Scientist: The target is the small ubiquitin-related modifier from Thalictroideae: MSEAADDDHIKLKIKDQNGKEMFFRIKRTTELGKVIKTYCDRQAMDPKIVRFFCDGQRIRGSETPAELDMDDDVEIDAMIHQTGG

The starting binder is a nanobody: QVQLQESGGGLVQAGGSLRLSCAASGHTDSIGSYGWFRQAPGKEREFVGAIELKDGIESYADSVKDRFTISRDNAKNTVYLEMNNLKPEDTAVYYCAAQDPSNKGFNSPEDMTYWGQGTQVTVSS

Predicted complex (target, then binder):
Amino acid sequence: MSEAADDDHIKLKIKDQNGKEMFFRIKRTTELGKVIKTYCDRQAMDPKIVRFFCDGQRIRGSETPAELDMDDDVEIDAMIHQTGG
Amino acid sequence: QVQLQESGGGLVQAGGSLRLSCAASGHTDSIGSYGWFRQAPGKEREFVGAIELKDGIESYADSVKDRFTISRDNAKNTVYLEMNNLKPEDTAVYYCAAQDPSNKGFNSPEDMTYWGQGTQVTVSS
Repeated sequence: MSEAADDDHIKLKIKDQNGKEMFFRIKRTTELGKVIKTYCDRQAMDPKIVRFFCDGQRIRGSETPAELDMDDDVEIDAMIHQTGG
Repeated sequence: QVQLQESGGGLVQAGGSLRLSCAASGHTDSIGSYGWFRQAPGKEREFVGAIELKDGIESYADSVKDRFTISRDNAKNTVYLEMNNLKPEDTAVYYCAAQDPSNKGFNSPEDMTYWGQGTQVTVSS
């Protein structure tokens, strides 16, 4: 772990159901919806079919790491939601 | 009409550090994101990391996430890749790339609008 980490930033990862991880570093004031959009764009995912969770709570997008008092190295779970047809 | 020029590559022993620079010139207002990619001999060019200028979002490949850091100097239109704890498998030609603000993602070289010439990084054991 680098000792030069910036205190106004946090590191986070988004992990899908297959265990594939993407790693981000953002300001604590960045809306999580922006990170989610970047993730979906890079993964070629439709954001309408994916839900994102931190500690069992759904992230809707307007929240920031500061508002949620997130710690560094937070994990966000991406859950692909499929309906039964 | 954007030109990117990398510098700072070289030979370094395993465990060492190196900082790459990517200076942008021309119509730099059209840049929405910078990315770093690398290509080892006989392999495909692979994503290393990126920074999106609008929101300052940084992203990194798993293999480098704890060892490499992207930073920028907006006054100089320059981005940096600080590489620490280098390993022989980091040996590659490193490329700076950039996209328009309207483009999506940085995972694929095909999504990049502008490319630098590349700078060689060689890590000896």

Numbering runs sequentially along each chain. Where do they meet?

Colleague: Along a target strand and its neighboring helix. The binder's CDR2 region pairs backbones with target F23 and R25, while CDR3 reaches target R42. All structures and binding outcomes here are computed, not measured. The reference is the best design so far, and each mutant is built on it.

Scientist: Take E to L at position 58 and G to D at 105. E58 salt-bridges target R25; G105 grazes target D41 and R42. Is this mutant predicted to bind worse than the start?

Colleague: Yes, worse. L58 keeps the backbone hydrogen bond but loses the salt bridge, D105 makes no steady contact, and the pose shifts. The lost charge pair may contribute.

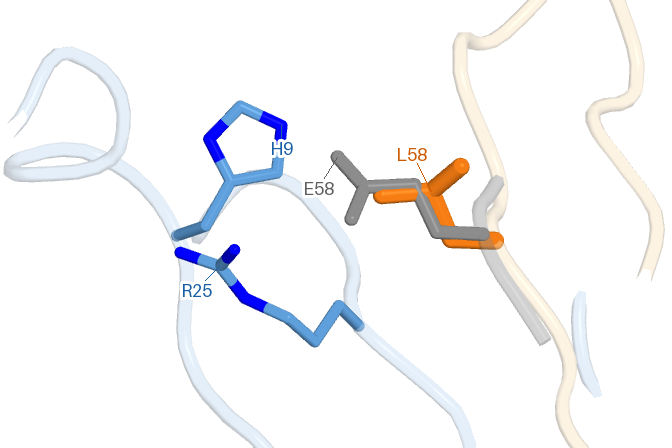
E to L at position 58 near target H9 and R25, with the old side chain gray, the new orange and target residues blue. Only one of the repeated predictions is pictured each time, with dashes for its possible hydrogen bonds; only those that persist from model to model count as bonds in the text.

Scientist: Suppose we have S to D at 33 and S to E at 59. S33 has no steady contact; S59 touches target F24 and hydrogen-bonds to R42. Would predicted binding be poorer?

Colleague: No, better, and this becomes the reference. Both new acids salt-bridge target R42, so charge pairing probably helps.

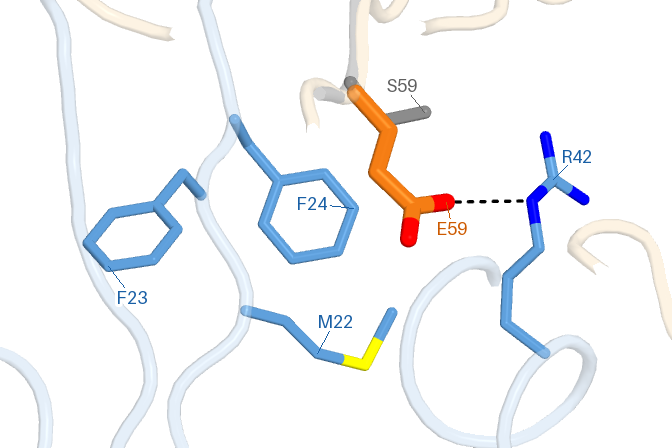
S to E at position 59, near target F24 and R42.

Scientist: Consider I to L at 57 and E to L at 59. I57 nestles against target F24, I26, K34, V35 and T38; E59 pairs with R42. Which way is binding pushed?

Colleague: Sharply downward in the prediction. L57 loses target K34 and T38, while L59 touches M22, F24 and R42 without a salt bridge. Shape and charge may both matter.

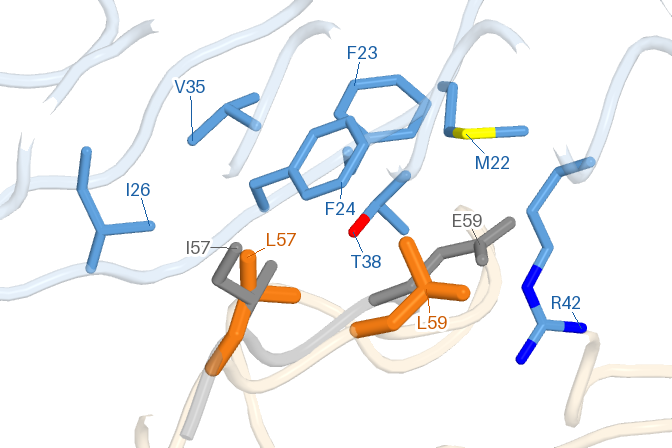
I to L at 57 and E to L at 59, near target F24, I26, V35 and R42.

Scientist: Take G to D at 56, K to R at 104 and S to G at 108. G56 brushes target R25, K104 brushes target D41, and S108 has no steady partner. Where does predicted affinity move?

Colleague: Upward, so all three enter the reference. R104 rests against target A44, D56 skims R25 and K27, and G108 stays unengaged. An acid may suit those basic neighbors, but no edit is isolated.

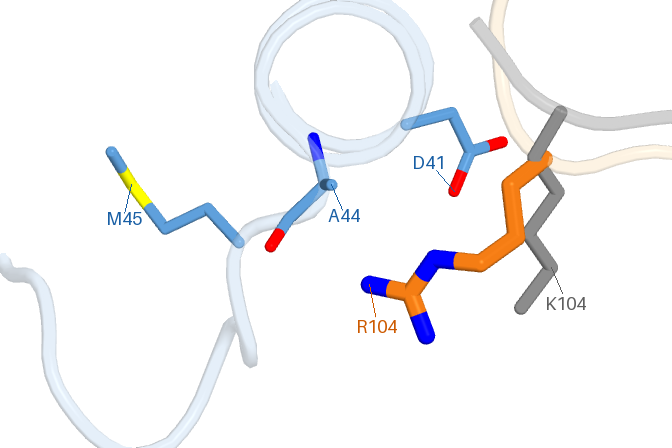
K to R at position 104, near target D41, A44 and M45.

Scientist: Is a mutant with S to G at 102 and N to Y at 107 worse? S102 lacks steady contacts; N107 grazes target R42 and Q43.

Colleague: Yes, it is predicted to be far worse. Y107 lies against target R42 and G102 remains unengaged, so the contacts don't explain it.

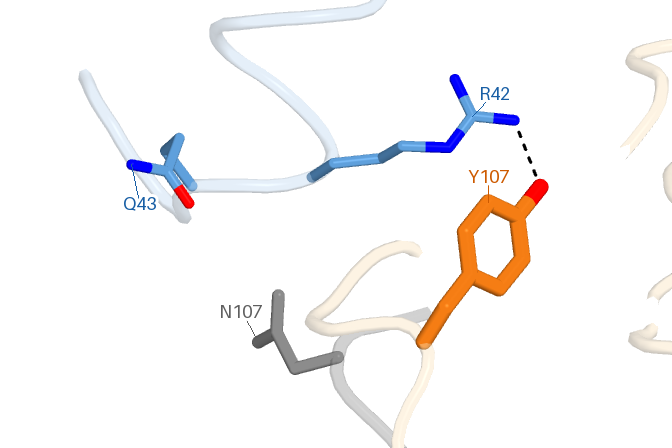
N to Y at position 107, near target R42 and Q43.

Scientist: Suppose K to S at 54, D to V at 55 and S to G at 102. Only D55 holds the target, salt-bridging K34. Is that a poorer binder?

Colleague: Yes, by prediction. V55 touches target K34 but cannot pair with its charge, a plausible cost. Binder I57 also loses target T38, though binder E52 hydrogen-bonds to it.

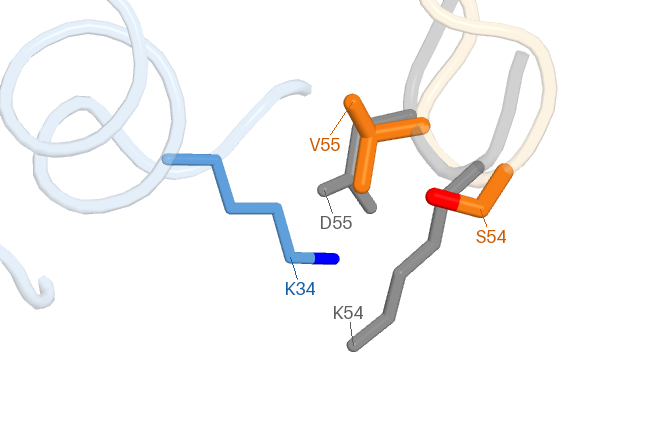
D to V at 55 and K to S at 54, near target K34.

Scientist: R104 rests on target A44, and G105 skims D41 and R42. How do R to V at 104 and G to N at 105 push binding?

Colleague: Downward, as modelled. Both new residues merely brush target D41, although binder D56 gains a salt bridge to target K27. Valine may lack arginine's useful reach.

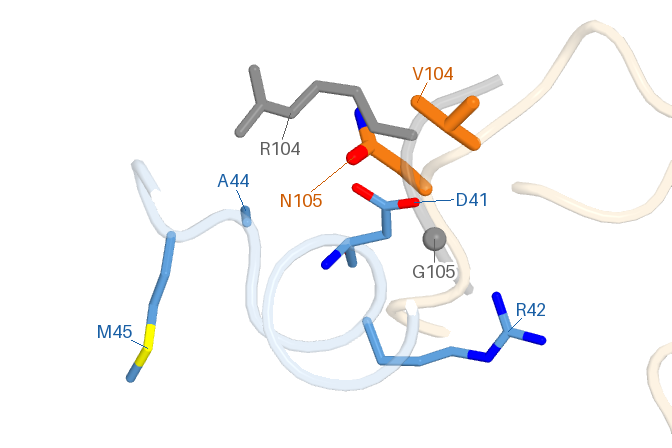
R to V at 104 and G to N at 105, near target D41, R42 and A44.

Scientist: Where does affinity go with N to Y at 107 and D to H at 111? N107 grazes target R42 and Q43; D111 has no steady partner.

Colleague: It is expected to fall. Y107 again leans on target R42, and H111 holds nothing. That packing alone seems insufficient.

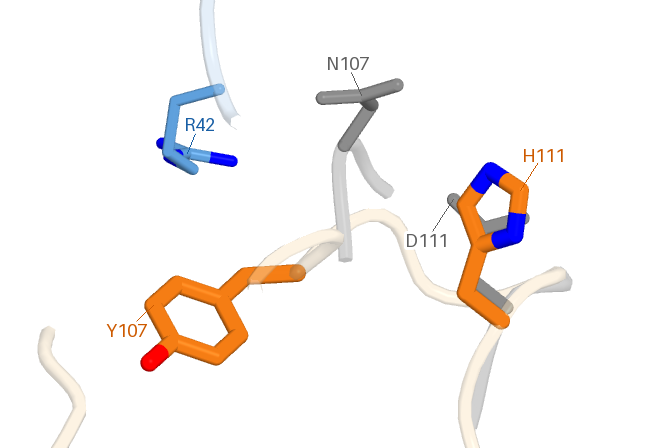
N to Y at 107 and D to H at 111, near target R42, with the old binder laid onto the new pose.

Scientist: Is a mutant with E to D at 110 and D to H at 111 worse? Neither original residue steadily touches the target.

Colleague: No, predicted binding is about equal, and the reference stays. Neither replacement engages the target. This hints that H111 alone doesn't explain the previous drop.

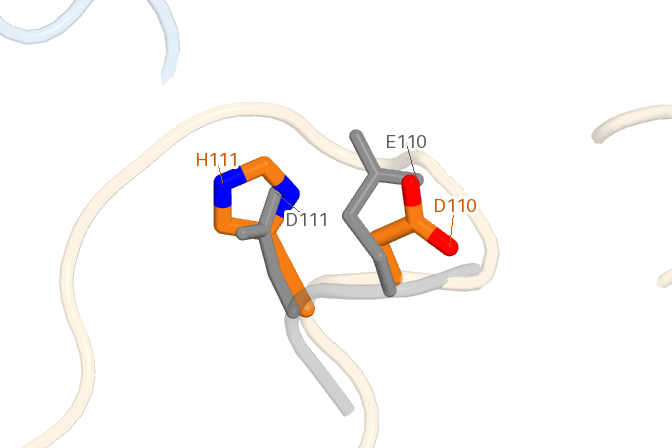
E to D at 110 and D to H at 111, with no target residue close enough to draw.

Scientist: Suppose Q to R at 99 and N to Y at 107. Q99 has no steady contact; N107 skims target R42 and Q43. Would binding be poorer?

Colleague: No, it is predicted to improve, and both edits join the reference. Y107 now hydrogen-bonds to target R42 as well as packing there, while binder F106 loosens. Binder R104 engages target T38 and D41, and binder D56 salt-bridges target K27. R99 sits near R42's like charge, so it may help indirectly, by arranging the loop.

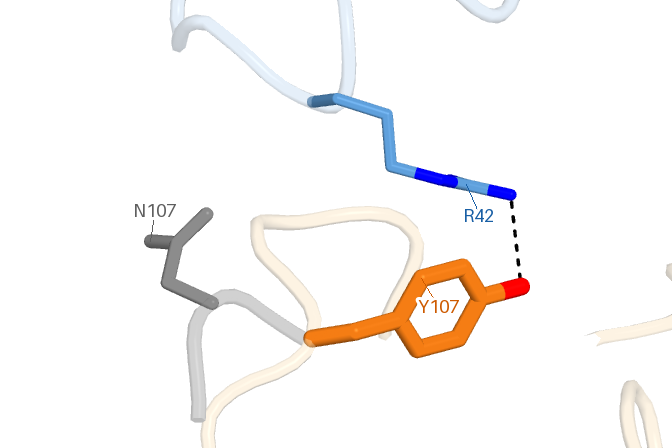
N to Y at position 107, near target R42, with the old binder laid onto the new pose.

Scientist: Take I to H at 57, E to Y at 58 and Y to F at 107. The originals contact the target's hydrophobic groove around F24, its R25 and its R42, respectively. Which way does binding go?

Colleague: Steeply downward in the prediction, with no reliable placement of the binder. A polar ring may fit the groove badly, but the edits also remove an acid and a hydroxyl.

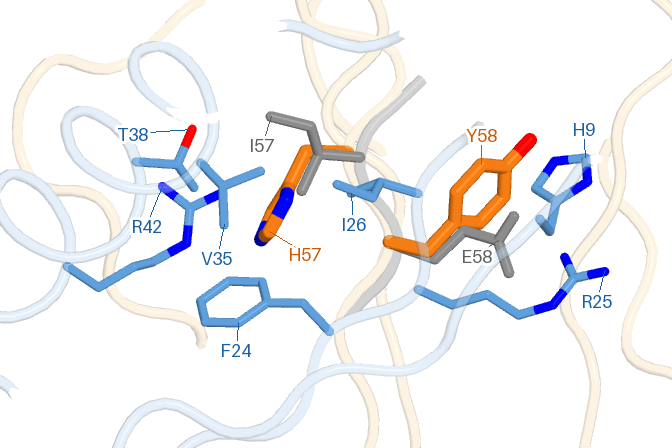
I to H at 57 and E to Y at 58, near target F24, R25 and I26, with the mutant laid onto the earlier pose.

Scientist: R99 lies near target R42, which F106 grazes. Where does affinity move with R to E at 99 and F to V at 106?

Colleague: Far downward, as computed. E99 finds no steady partner, V106 only brushes target R42, and binder R104 loses contacts with target T38, D41 and R42. Removing an apparent repulsion may have come at the expense of loop shape.

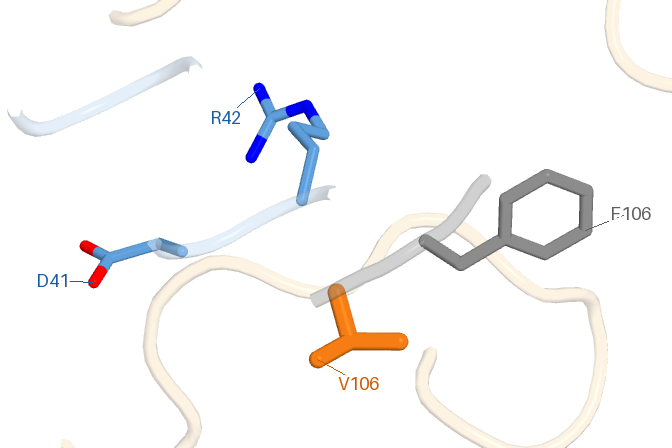
F to V at position 106, near target D41 and R42.

Scientist: Is R to G at 104 with Y to N at 107 worse? R104 salt-bridges target D41 and hydrogen-bonds to T38 and R42; Y107 holds R42.

Colleague: Yes, predicted binding is worse. G104 loses steady contact, N107 just skims target R42, and binder D56 releases target K27. The smaller residues probably cannot sustain the network.

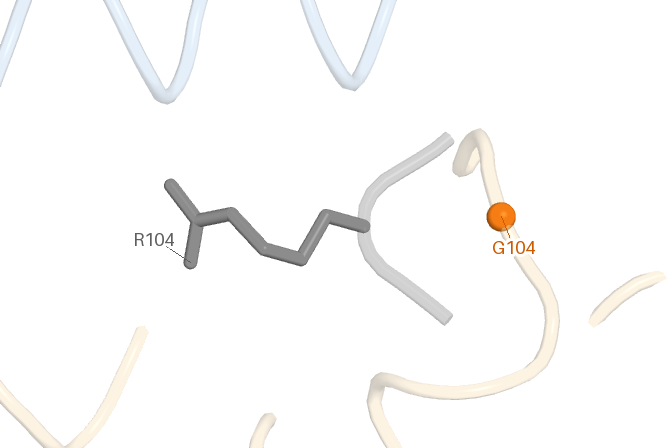
R to G at position 104, with the old binder laid onto the new pose and no target residue close enough to draw.

Scientist: Suppose I to Q at 57 and F to W at 106. I57 fills the groove; F106 brushes target R42. Would the binder be poorer?

Colleague: Yes, far poorer by prediction, and no dependable pose emerges. A polar amide probably suits the groove badly, though tryptophan's bulk could contribute.

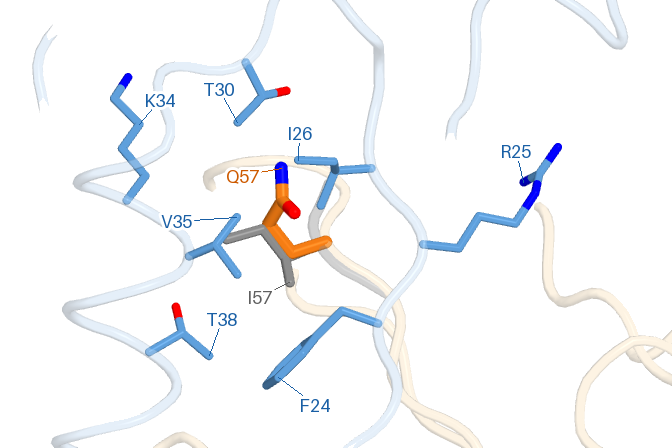
I to Q at position 57, near target F24, I26 and V35, with the mutant laid onto the earlier pose.

Scientist: E59 salt-bridges target R42, and R104 salt-bridges target D41. How do E to S at 59 and R to T at 104 push binding?

Colleague: Strongly downward, as modelled. S59 only grazes target F23 and F24, and T104 has no steady contact. Losing both bridges, plus binder D56's to target K27, likely explains it.

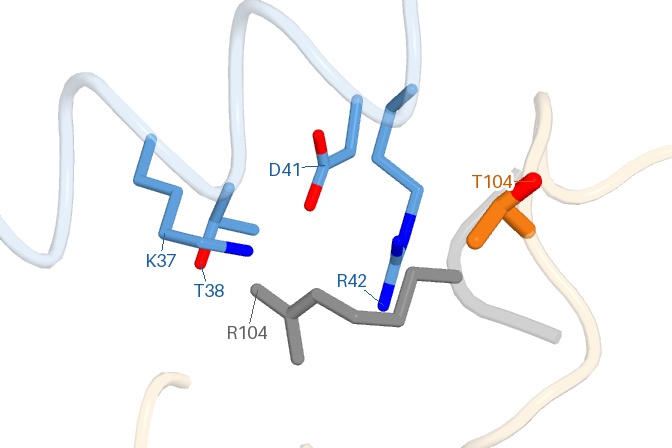
R to T at position 104, near target K37, T38, D41 and R42.

Scientist: Where does affinity move with E to Y at 58 and F to Y at 106? E58 pairs with target R25; F106 skims target R42.

Colleague: Predicted affinity drops sharply. Y58 keeps the backbone bond and touches target H9 and R25, while Y106 still only skims R42. The added packing seemingly cannot replace the salt bridge.

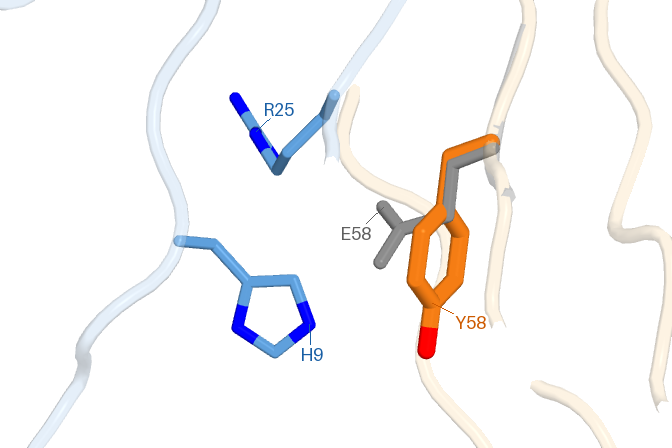
E to Y at position 58, near target H9 and R25.

Scientist: Which design is best overall?

Colleague: The reference carrying D33, D56, E59, R99, R104, Y107 and G108, predicted to bind far better than the start: QVQLQESGGGLVQAGGSLRLSCAASGHTDSIGDYGWFRQAPGKEREFVGAIELKDDIEEYADSVKDRFTISRDNAKNTVYLEMNNLKPEDTAVYYCAARDPSNRGFYGPEDMTYWGQGTQVTVSS

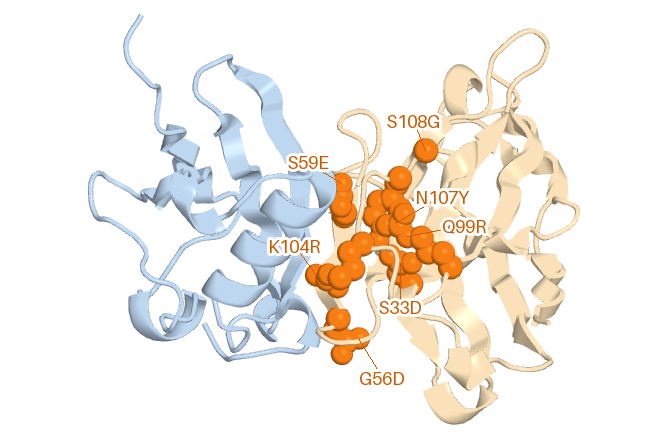
The final complex, with the target pale blue, the binder pale orange and side chains that differ from the start as orange spheres.

Scientist: What does this target want from a binder?

Colleague: The predictions favor isoleucine at binder position 57, in the groove lined by target F24, I26 and V35, with binder residues 58 and 60 pairing backbones with the target strand. They favor acids at 55, 56, 58 and 59, facing target K34, K27, R25 and R42, respectively. In CDR3, they favor arginine at 104 reaching target T38 and D41, and tyrosine at 107 against target R42 when accompanied by arginine at 99.

They disfavor polar or reshaped side chains at 57, neutral replacements for the acids at 55, 58 and 59, and short residues at 104. Because the edits come in groups, each single-position preference remains an inference.